# Tuning a minibinder against a Bacillales regulator

Our target is a putative transcriptional regulator from Bacillales.

Here is its sequence: MTFSNSKERDISVTQWALIRYLKDNGPATFSDVADYWQVEKPAITPIAQKLAAREMISILSGADKRQKIMCLSEKGEALHKTIMEATDPFLEELMEGISQEERDVAATVLEKLIMNLKRRG

And here is the starting binder: SREDLKQLASFIISQPPENEEDLLLSAFAYVILAPEVAEDEDEDEYNILVNEAEHSLERYKKKKKK

In silico complex, binder last:
Amino acid sequence: MTFSNSKERDISVTQWALIRYLKDNGPATFSDVADYWQVEKPAITPIAQKLAAREMISILSGADKRQKIMCLSEKGEALHKTIMEATDPFLEELMEGISQEERDVAATVLEKLIMNLKRRG
Amino acid sequence: SREDLKQLASFIISQPPENEEDLLLSAFAYVILAPEVAEDEDEDEYNILVNEAEHSLERYKKKKKK
């Protein structure tokens, strides 16, 4: 979300990640997302509250008030669509000339970097 | 520059994940961004970004059958 001239597109990386999660998986509980990100439920709350304050998601209580469900709102769906339709061939150009073999090596390096980052945290 | 790298990484994760290349780049982007939030002492954001990197890489591996 780094190239928006609109205040509607000025969202953080983690807020965008939550929007993408809800778009990909549909309505989800705080526990669902917490498990996905390997964090505790309180970590989800500030992200969800900021998005709800901007009307990008709705937080609903079902018949059981012990669970709260996050749903992408119409405004959140529209933002997601706007961002995804801003297709730019730059990424294709960026990857030009990189062979499958090189990409496979890069994936192996990424596995190691991710492991190192998890040990640090 | 460091700011340029952050901007590129943010741009990458905002793009549609339509192919294997986008998923691989997304994993790199999240790996680049994770240390940046560590400066804010927010371990939860750090873990979120690291897990997003892992999920993007897992999806890349599932889709690279060509």

Nothing you will see is measured; every structure and every effect on binding is a computed prediction.

## Variant 1

If Glu45→Phe, Glu52→Gln, Ala53→Glu and Glu54→Asp are introduced into the binder's third helix, binding is predicted to weaken sharply. Beforehand, Glu45 touches target Thr14, Glu52 hydrogen-bonds to target Trp37, Ala53 lies against target Ile114, and Glu54 pairs with target Lys118. Afterward, the model cannot place the binder reliably. Pushing a charge against hydrophobic Ile114 is one plausible cause, but we cannot separate the mutations. We keep the starting design.

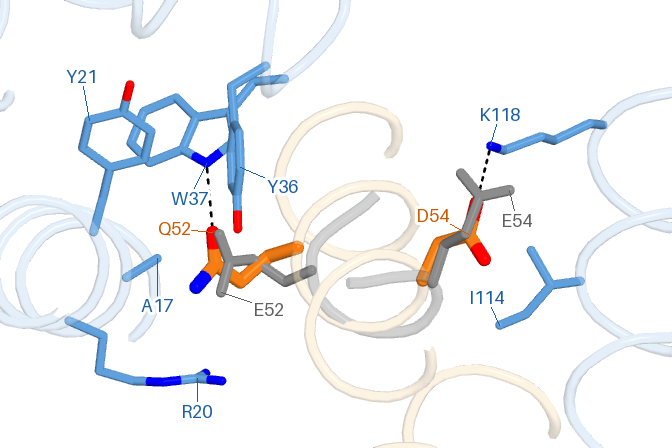
Glu52→Gln and Glu54→Asp, with old side chains in gray, new ones in orange, and target residues including Trp37, Ile114 and Lys118 in blue. In every panel, a dashed line is a polar contact in that particular model; only those that persist from model to model count as bonds in the text.

## Variant 2

If this binder is edited by Glu45→Lys, it is expected to bind about as strongly. Either side chain rests against target Thr14, so this spot on the third helix seems indifferent to the sign of its charge. Glutamate stays.

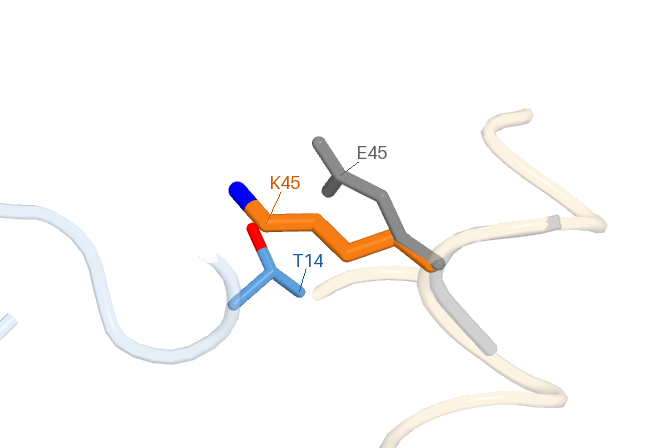
Glu45→Lys beside target Thr14.

## Variant 3

As a result of Leu24→Asp and Glu52→Met, much of the predicted affinity is lost. Leu24, on the second helix, normally nestles among target Arg103, Ala107 and Leu110, a largely nonpolar patch where aspartate would probably be costly to bury. Methionine, meanwhile, is a poor substitute for the carboxylate that hydrogen-bonds to target Trp37. No trustworthy complex emerges to test either idea, and we drop both mutations.

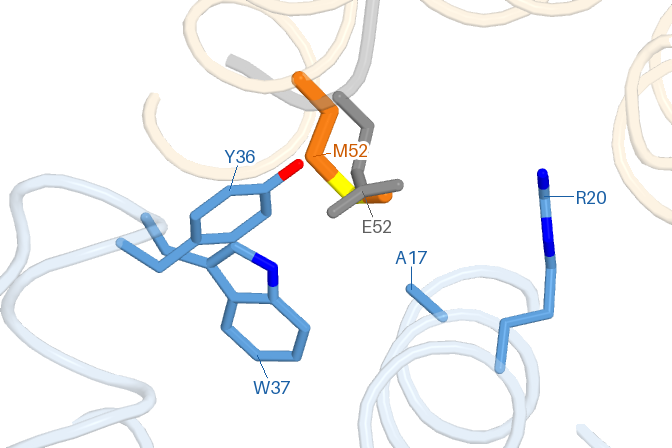
Glu52→Met among target Ala17, Arg20, Tyr36 and Trp37.

## Variant 4

The computed verdict on Tyr30→Phe is improved binding. We remove just a hydroxyl from the second helix, and with it a hydrogen bond to target Arg20; the remaining ring only grazes target Val13 and Arg20.

Now look further along the interface. Binder Ser14, Pro16 and Pro17 gain contacts with target Trp16, His80 and Arg20, respectively, although binder Ile13 loses its backbone hydrogen bond to Trp16. Perhaps releasing Arg20 lets this stretch settle more favorably. This becomes the best design so far.

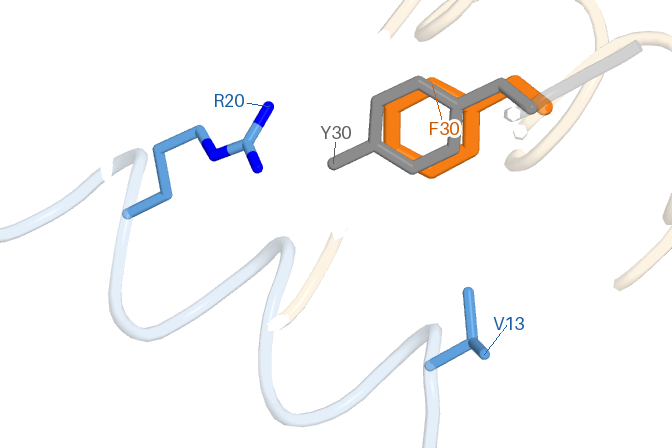
Tyr30→Phe with target Val13 and Arg20.

## Variant 5

Ser14→Thr leaves us with a weaker predicted binder. Both residues, at the end of the first helix, touch target Trp16, but threonine adds a methyl branch close to the backbone. That may nudge its neighbors: binder Phe11 parts from target Leu91, Pro16 parts from target Met84, and binder Asp22 approaches the like charge of target Asp88. We keep serine.

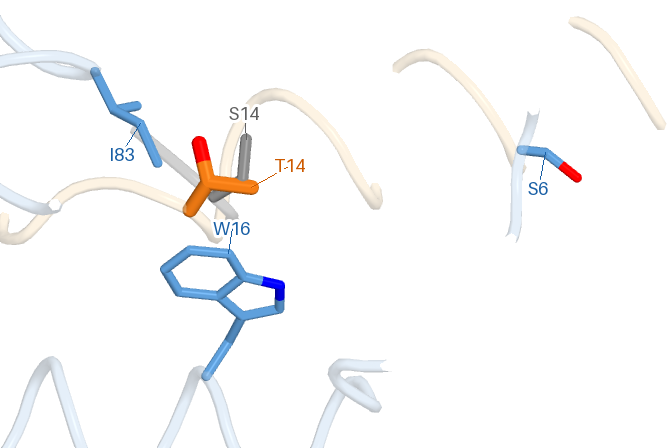
Ser14→Thr with target Ser6, Trp16 and Ile83.

## Variant 6

If Ser10→Arg, Glu20→Ile, Tyr46→Phe and Glu52→Asp are introduced, modelled binding weakens greatly, and no dependable bound arrangement is found. Ser10 and Glu20 hardly reach the target to begin with. On the third helix, however, phenylalanine lacks the hydroxyl that Tyr46 offers to the backbone of target Leu117, and aspartate may be too short to reach target Trp37. Those are suspects only, and we discard the set.

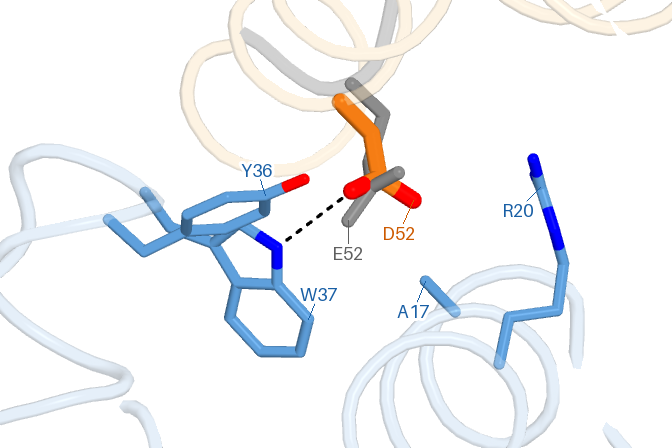
Glu52→Asp near target Ala17, Arg20, Tyr36 and Trp37.

## Variant 7

If we edit the binder by Asn47→Arg and Lys64→Val, it is predicted to bind more strongly. Both sit on the third helix. Where asparagine only brushes target Trp37 and Val39, the longer arginine lies against Val39 and hydrogen-bonds to the backbone of target Gln38. Val64 gives up a salt bridge to target Asp104 and just skims target Gln100. Arginine looks the likelier contributor, though neither is tested alone. We carry both forward.

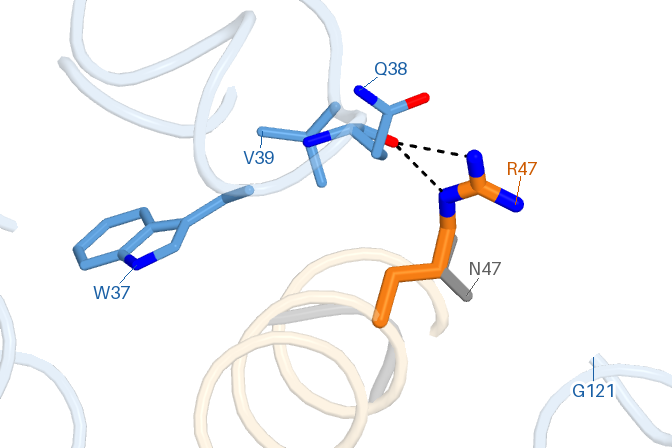
Asn47→Arg with target Trp37, Gln38 and Val39.

## Variant 8

As a result of Glu18→Gln, Phe28→Ile, Glu54→Asp and Lys61→Arg, predicted affinity is gained. Gln18, in the loop after the first helix, still touches target Met84. Ile28, on the second helix, keeps target Leu110 but lets go of Ala106. On the third helix, Asp54 preserves the salt bridge to target Lys118, while Arg61 preserves the one to target Glu111 and adds contact with target Ala107 and a hydrogen bond to Thr108.

Arginine's broad head can serve several partners at once, which may help, but the credit belongs to the group. All four join the best design so far.

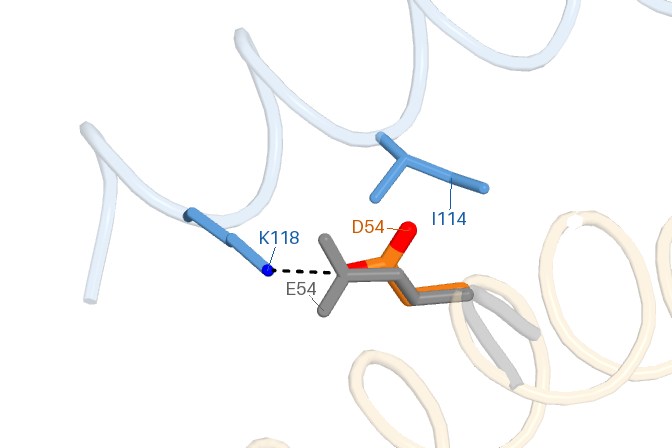
Glu54→Asp beside target Ile114 and Lys118.

## Variant 9

The predicted verdict on Ser14→Thr, in this new background, is reduced binding. Contact with target Trp16 again survives, but the backbone of binder Ile12, Ile13 and Gln15 loses its hydrogen bonds to target Arg20. The losses differ from last time, yet both results suggest that branching here disturbs the neighboring chain. Serine stays.

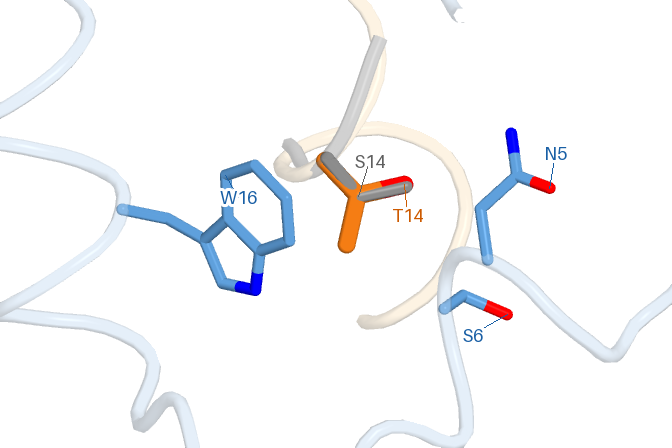
Ser14→Thr with target Asn5, Ser6 and Trp16.

## Variant 10

Leu49→Tyr and His55→Trp leave the binder far weaker in the prediction. Both add bulk to the third helix. Tyr49 presses on target Val13, which leucine only skirts, and Trp55 abandons histidine's hydrogen bond to the backbone of target Tyr36, leaning on target Arg20 instead. That arginine also loses its bonds to the backbone of binder Ile12 and Ile13. This variant cannot apportion the blame, and we keep neither mutation.

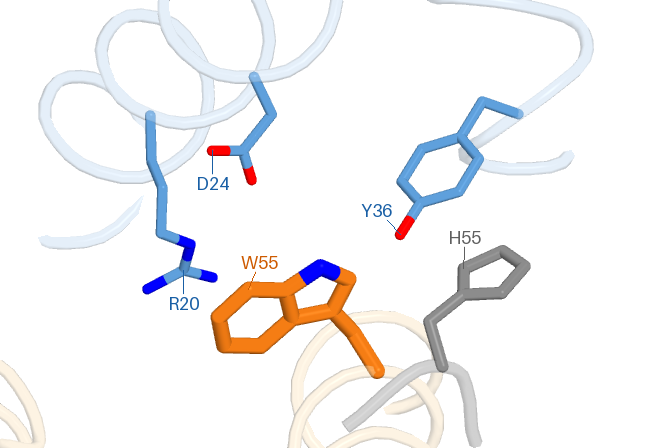
His55→Trp with target Arg20, Asp24 and Tyr36.

## Variant 11

If Ala38→Gly and Asn51→Ala are introduced, binding is expected to stay about the same. Ala38, on the second helix, has only a glancing contact with target Arg120 to lose. Ala51 still touches target Trp37 but cannot make asparagine's hydrogen bond to its backbone, and binder Arg47 loses its bond to target Gln38. Apparently these bonds are dispensable here. The best design so far is unchanged.

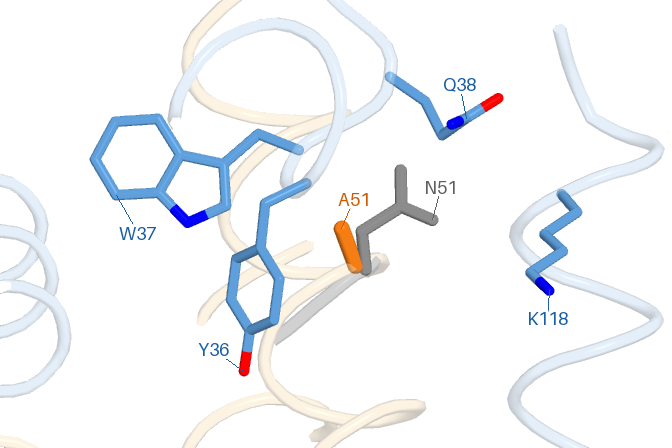
Asn51→Ala near target Tyr36, Trp37 and Gln38.

## Variant 12

If the binder is edited by Ile13→Val, Arg47→Asn, Ser56→Ala and Arg61→Lys, it is predicted to bind less strongly. Val13 keeps isoleucine's contacts, and Ser56 has little to give up. Undoing the arginines, though, removes hydrogen bonds to target Gln38 and Thr108, while target Arg20 loses its bonds to binder Ile12, Gln15 and Ser26. That fits a useful role for the binder's arginines without proving one. We set this variant aside.

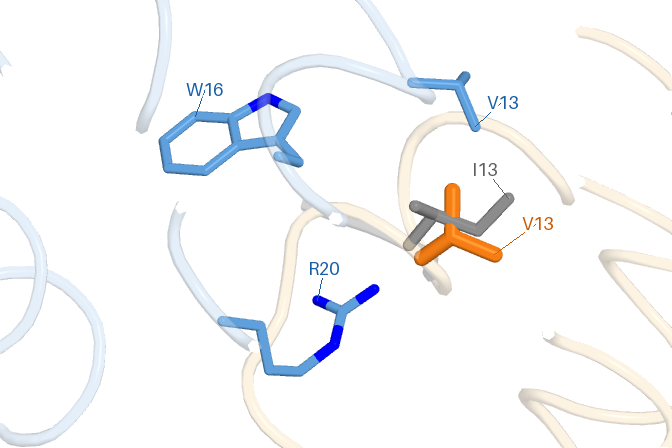
Binder Ile13→Val with target Val13, Trp16 and Arg20.

## Variant 13

As a result of Val31→Tyr, Asp44→Glu, Asn51→Ser and Leu57→Asp, computed affinity falls steeply, and the binder's placement becomes uncertain. Val31, on the second helix, normally fits among target Leu110, Leu113, Ile114 and Leu117, where tyrosine may be too large. Leu57 covers target Ala107, Leu110 and Glu111, so aspartate would face nonpolar groups and a like charge. The other mutations, near target Ala43 and Trp37, look milder. None is kept.

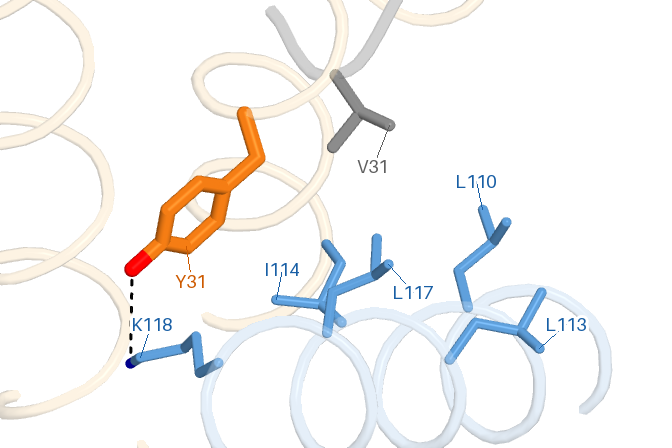
Val31→Tyr among target Leu110, Leu113, Ile114 and Leu117.

## Variant 14

The modelled verdict on Leu49→Tyr alone is greatly reduced binding. The ring makes firmer contact with target Val13, but target Arg20 trades the backbone of binder Ile12 and Ile13 for a salt bridge with binder Glu52, and binder Ser14 leaves target Trp16. The extra bulk seems to buy a local contact at the expense of the wider fit. Leucine stays.

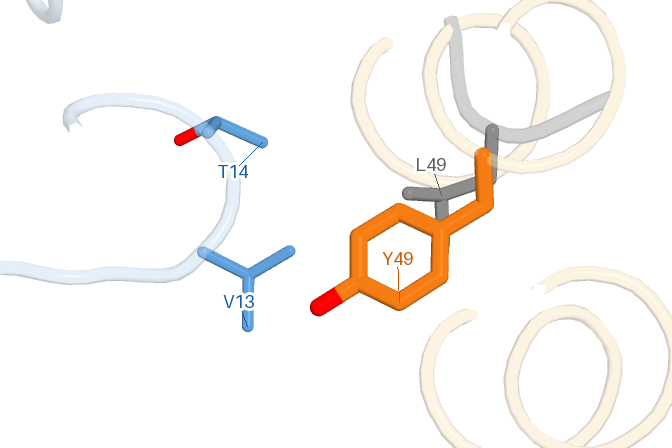
Leu49→Tyr beside target Val13 and Thr14.

## Variant 15

His55→Trp on its own leaves a far weaker predicted binder. Tryptophan still touches target Tyr36, but the hydrogen bond to that residue's backbone disappears, as do those from binder Ile12 to target Arg20 and binder Arg47 to target Gln38. Histidine's compact ring probably fits where the larger one cannot, and we retain it. So either mutation from variant 10 is damaging by itself.

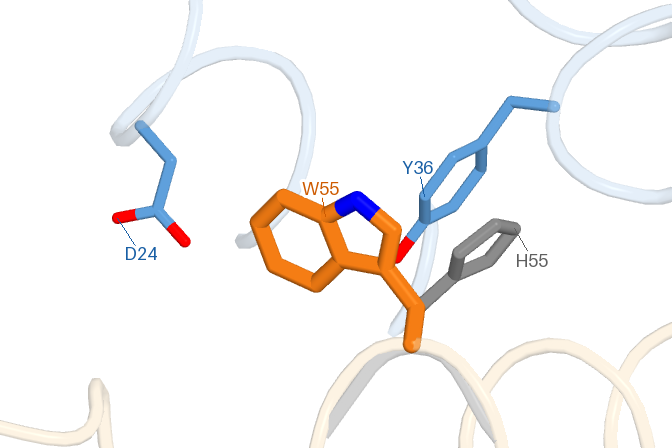
His55→Trp with target Asp24 and Tyr36.

## Variant 16

If Phe11→Lys is introduced into the first helix, binding is predicted to weaken. Phenylalanine covers target Phe90 and Leu91; lysine reaches only Phe90. Binder Ile12 picks up target Leu91 and Leu94 but loses its backbone bond to target Arg20. A flexible, charged chain seems a poor replacement for a ring on this oily patch, so phenylalanine stays.

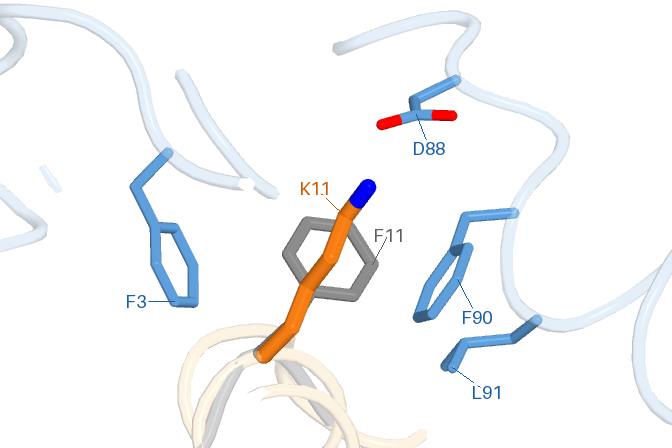
Phe11→Lys with target Phe3, Asp88, Phe90 and Leu91.

## Variant 17

If we edit the binder by Pro17→Glu, Ala38→Tyr, Tyr46→Leu and Asp54→Met, it is expected to bind much less strongly. In the loop, Glu17 forms a salt bridge with target Arg20, but the backbone of binder Ile12 and Gln15 lets go of that arginine. Tyr38 merely grazes target Arg120, Leu46 loses tyrosine's hold on target Leu117 and Gly121, and Met54 forfeits the salt bridge to target Lys118. Any of these losses could matter, and we keep none of the mutations.

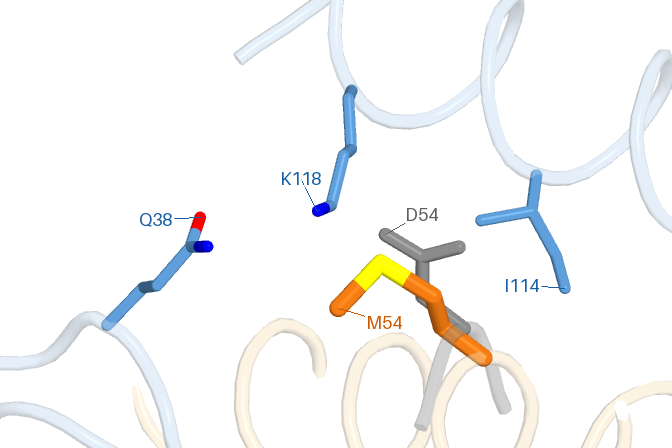
Asp54→Met with target Gln38, Ile114 and Lys118.

## What this target wants

The best design overall is variant 8, predicted to bind far better than the start. It carries Glu18→Gln, Phe28→Ile, Tyr30→Phe, Asn47→Arg, Glu54→Asp, Lys61→Arg and Lys64→Val.

Here is its sequence: SREDLKQLASFIISQPPQNEEDLLLSAIAFVILAPEVAEDEDEDEYRILVNEADHSLERYRKKVKK

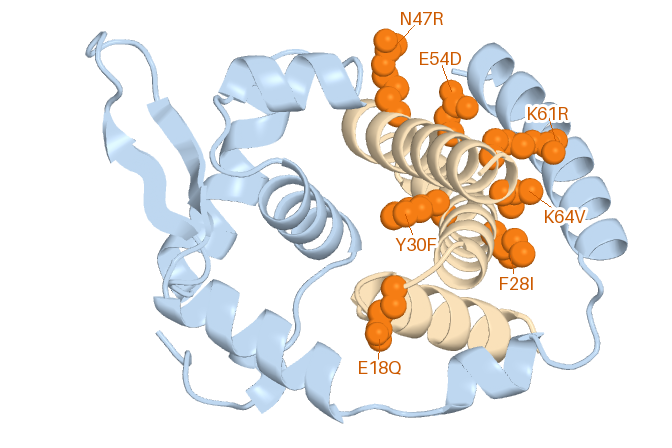
The final complex, with the target in pale blue, the binder in pale orange, and side chains that differ from the start as orange spheres.

The predictions favor nonpolar binder side chains at 11, 24, 25, 28, 31 and 57, covering the target's hydrophobic surfaces around Leu91 and Leu110. They favor phenylalanine over tyrosine at binder position 30, serine over threonine at 14, and a backbone around 12 to 15 that hydrogen-bonds to target Arg20.

On the binder's third helix, they favor histidine at 55, against target Tyr36. With evidence only from grouped mutations, they also favor tyrosine at 46, arginines at 47 and 61, glutamate at 52 for target Trp37, and an acid at 54 for target Lys118. Binder positions 38, 45 and 51 appear to allow some change. What the predictions discourage is charge on the hydrophobic face and larger aromatic rings at 49 or 55, even when a new local contact appears.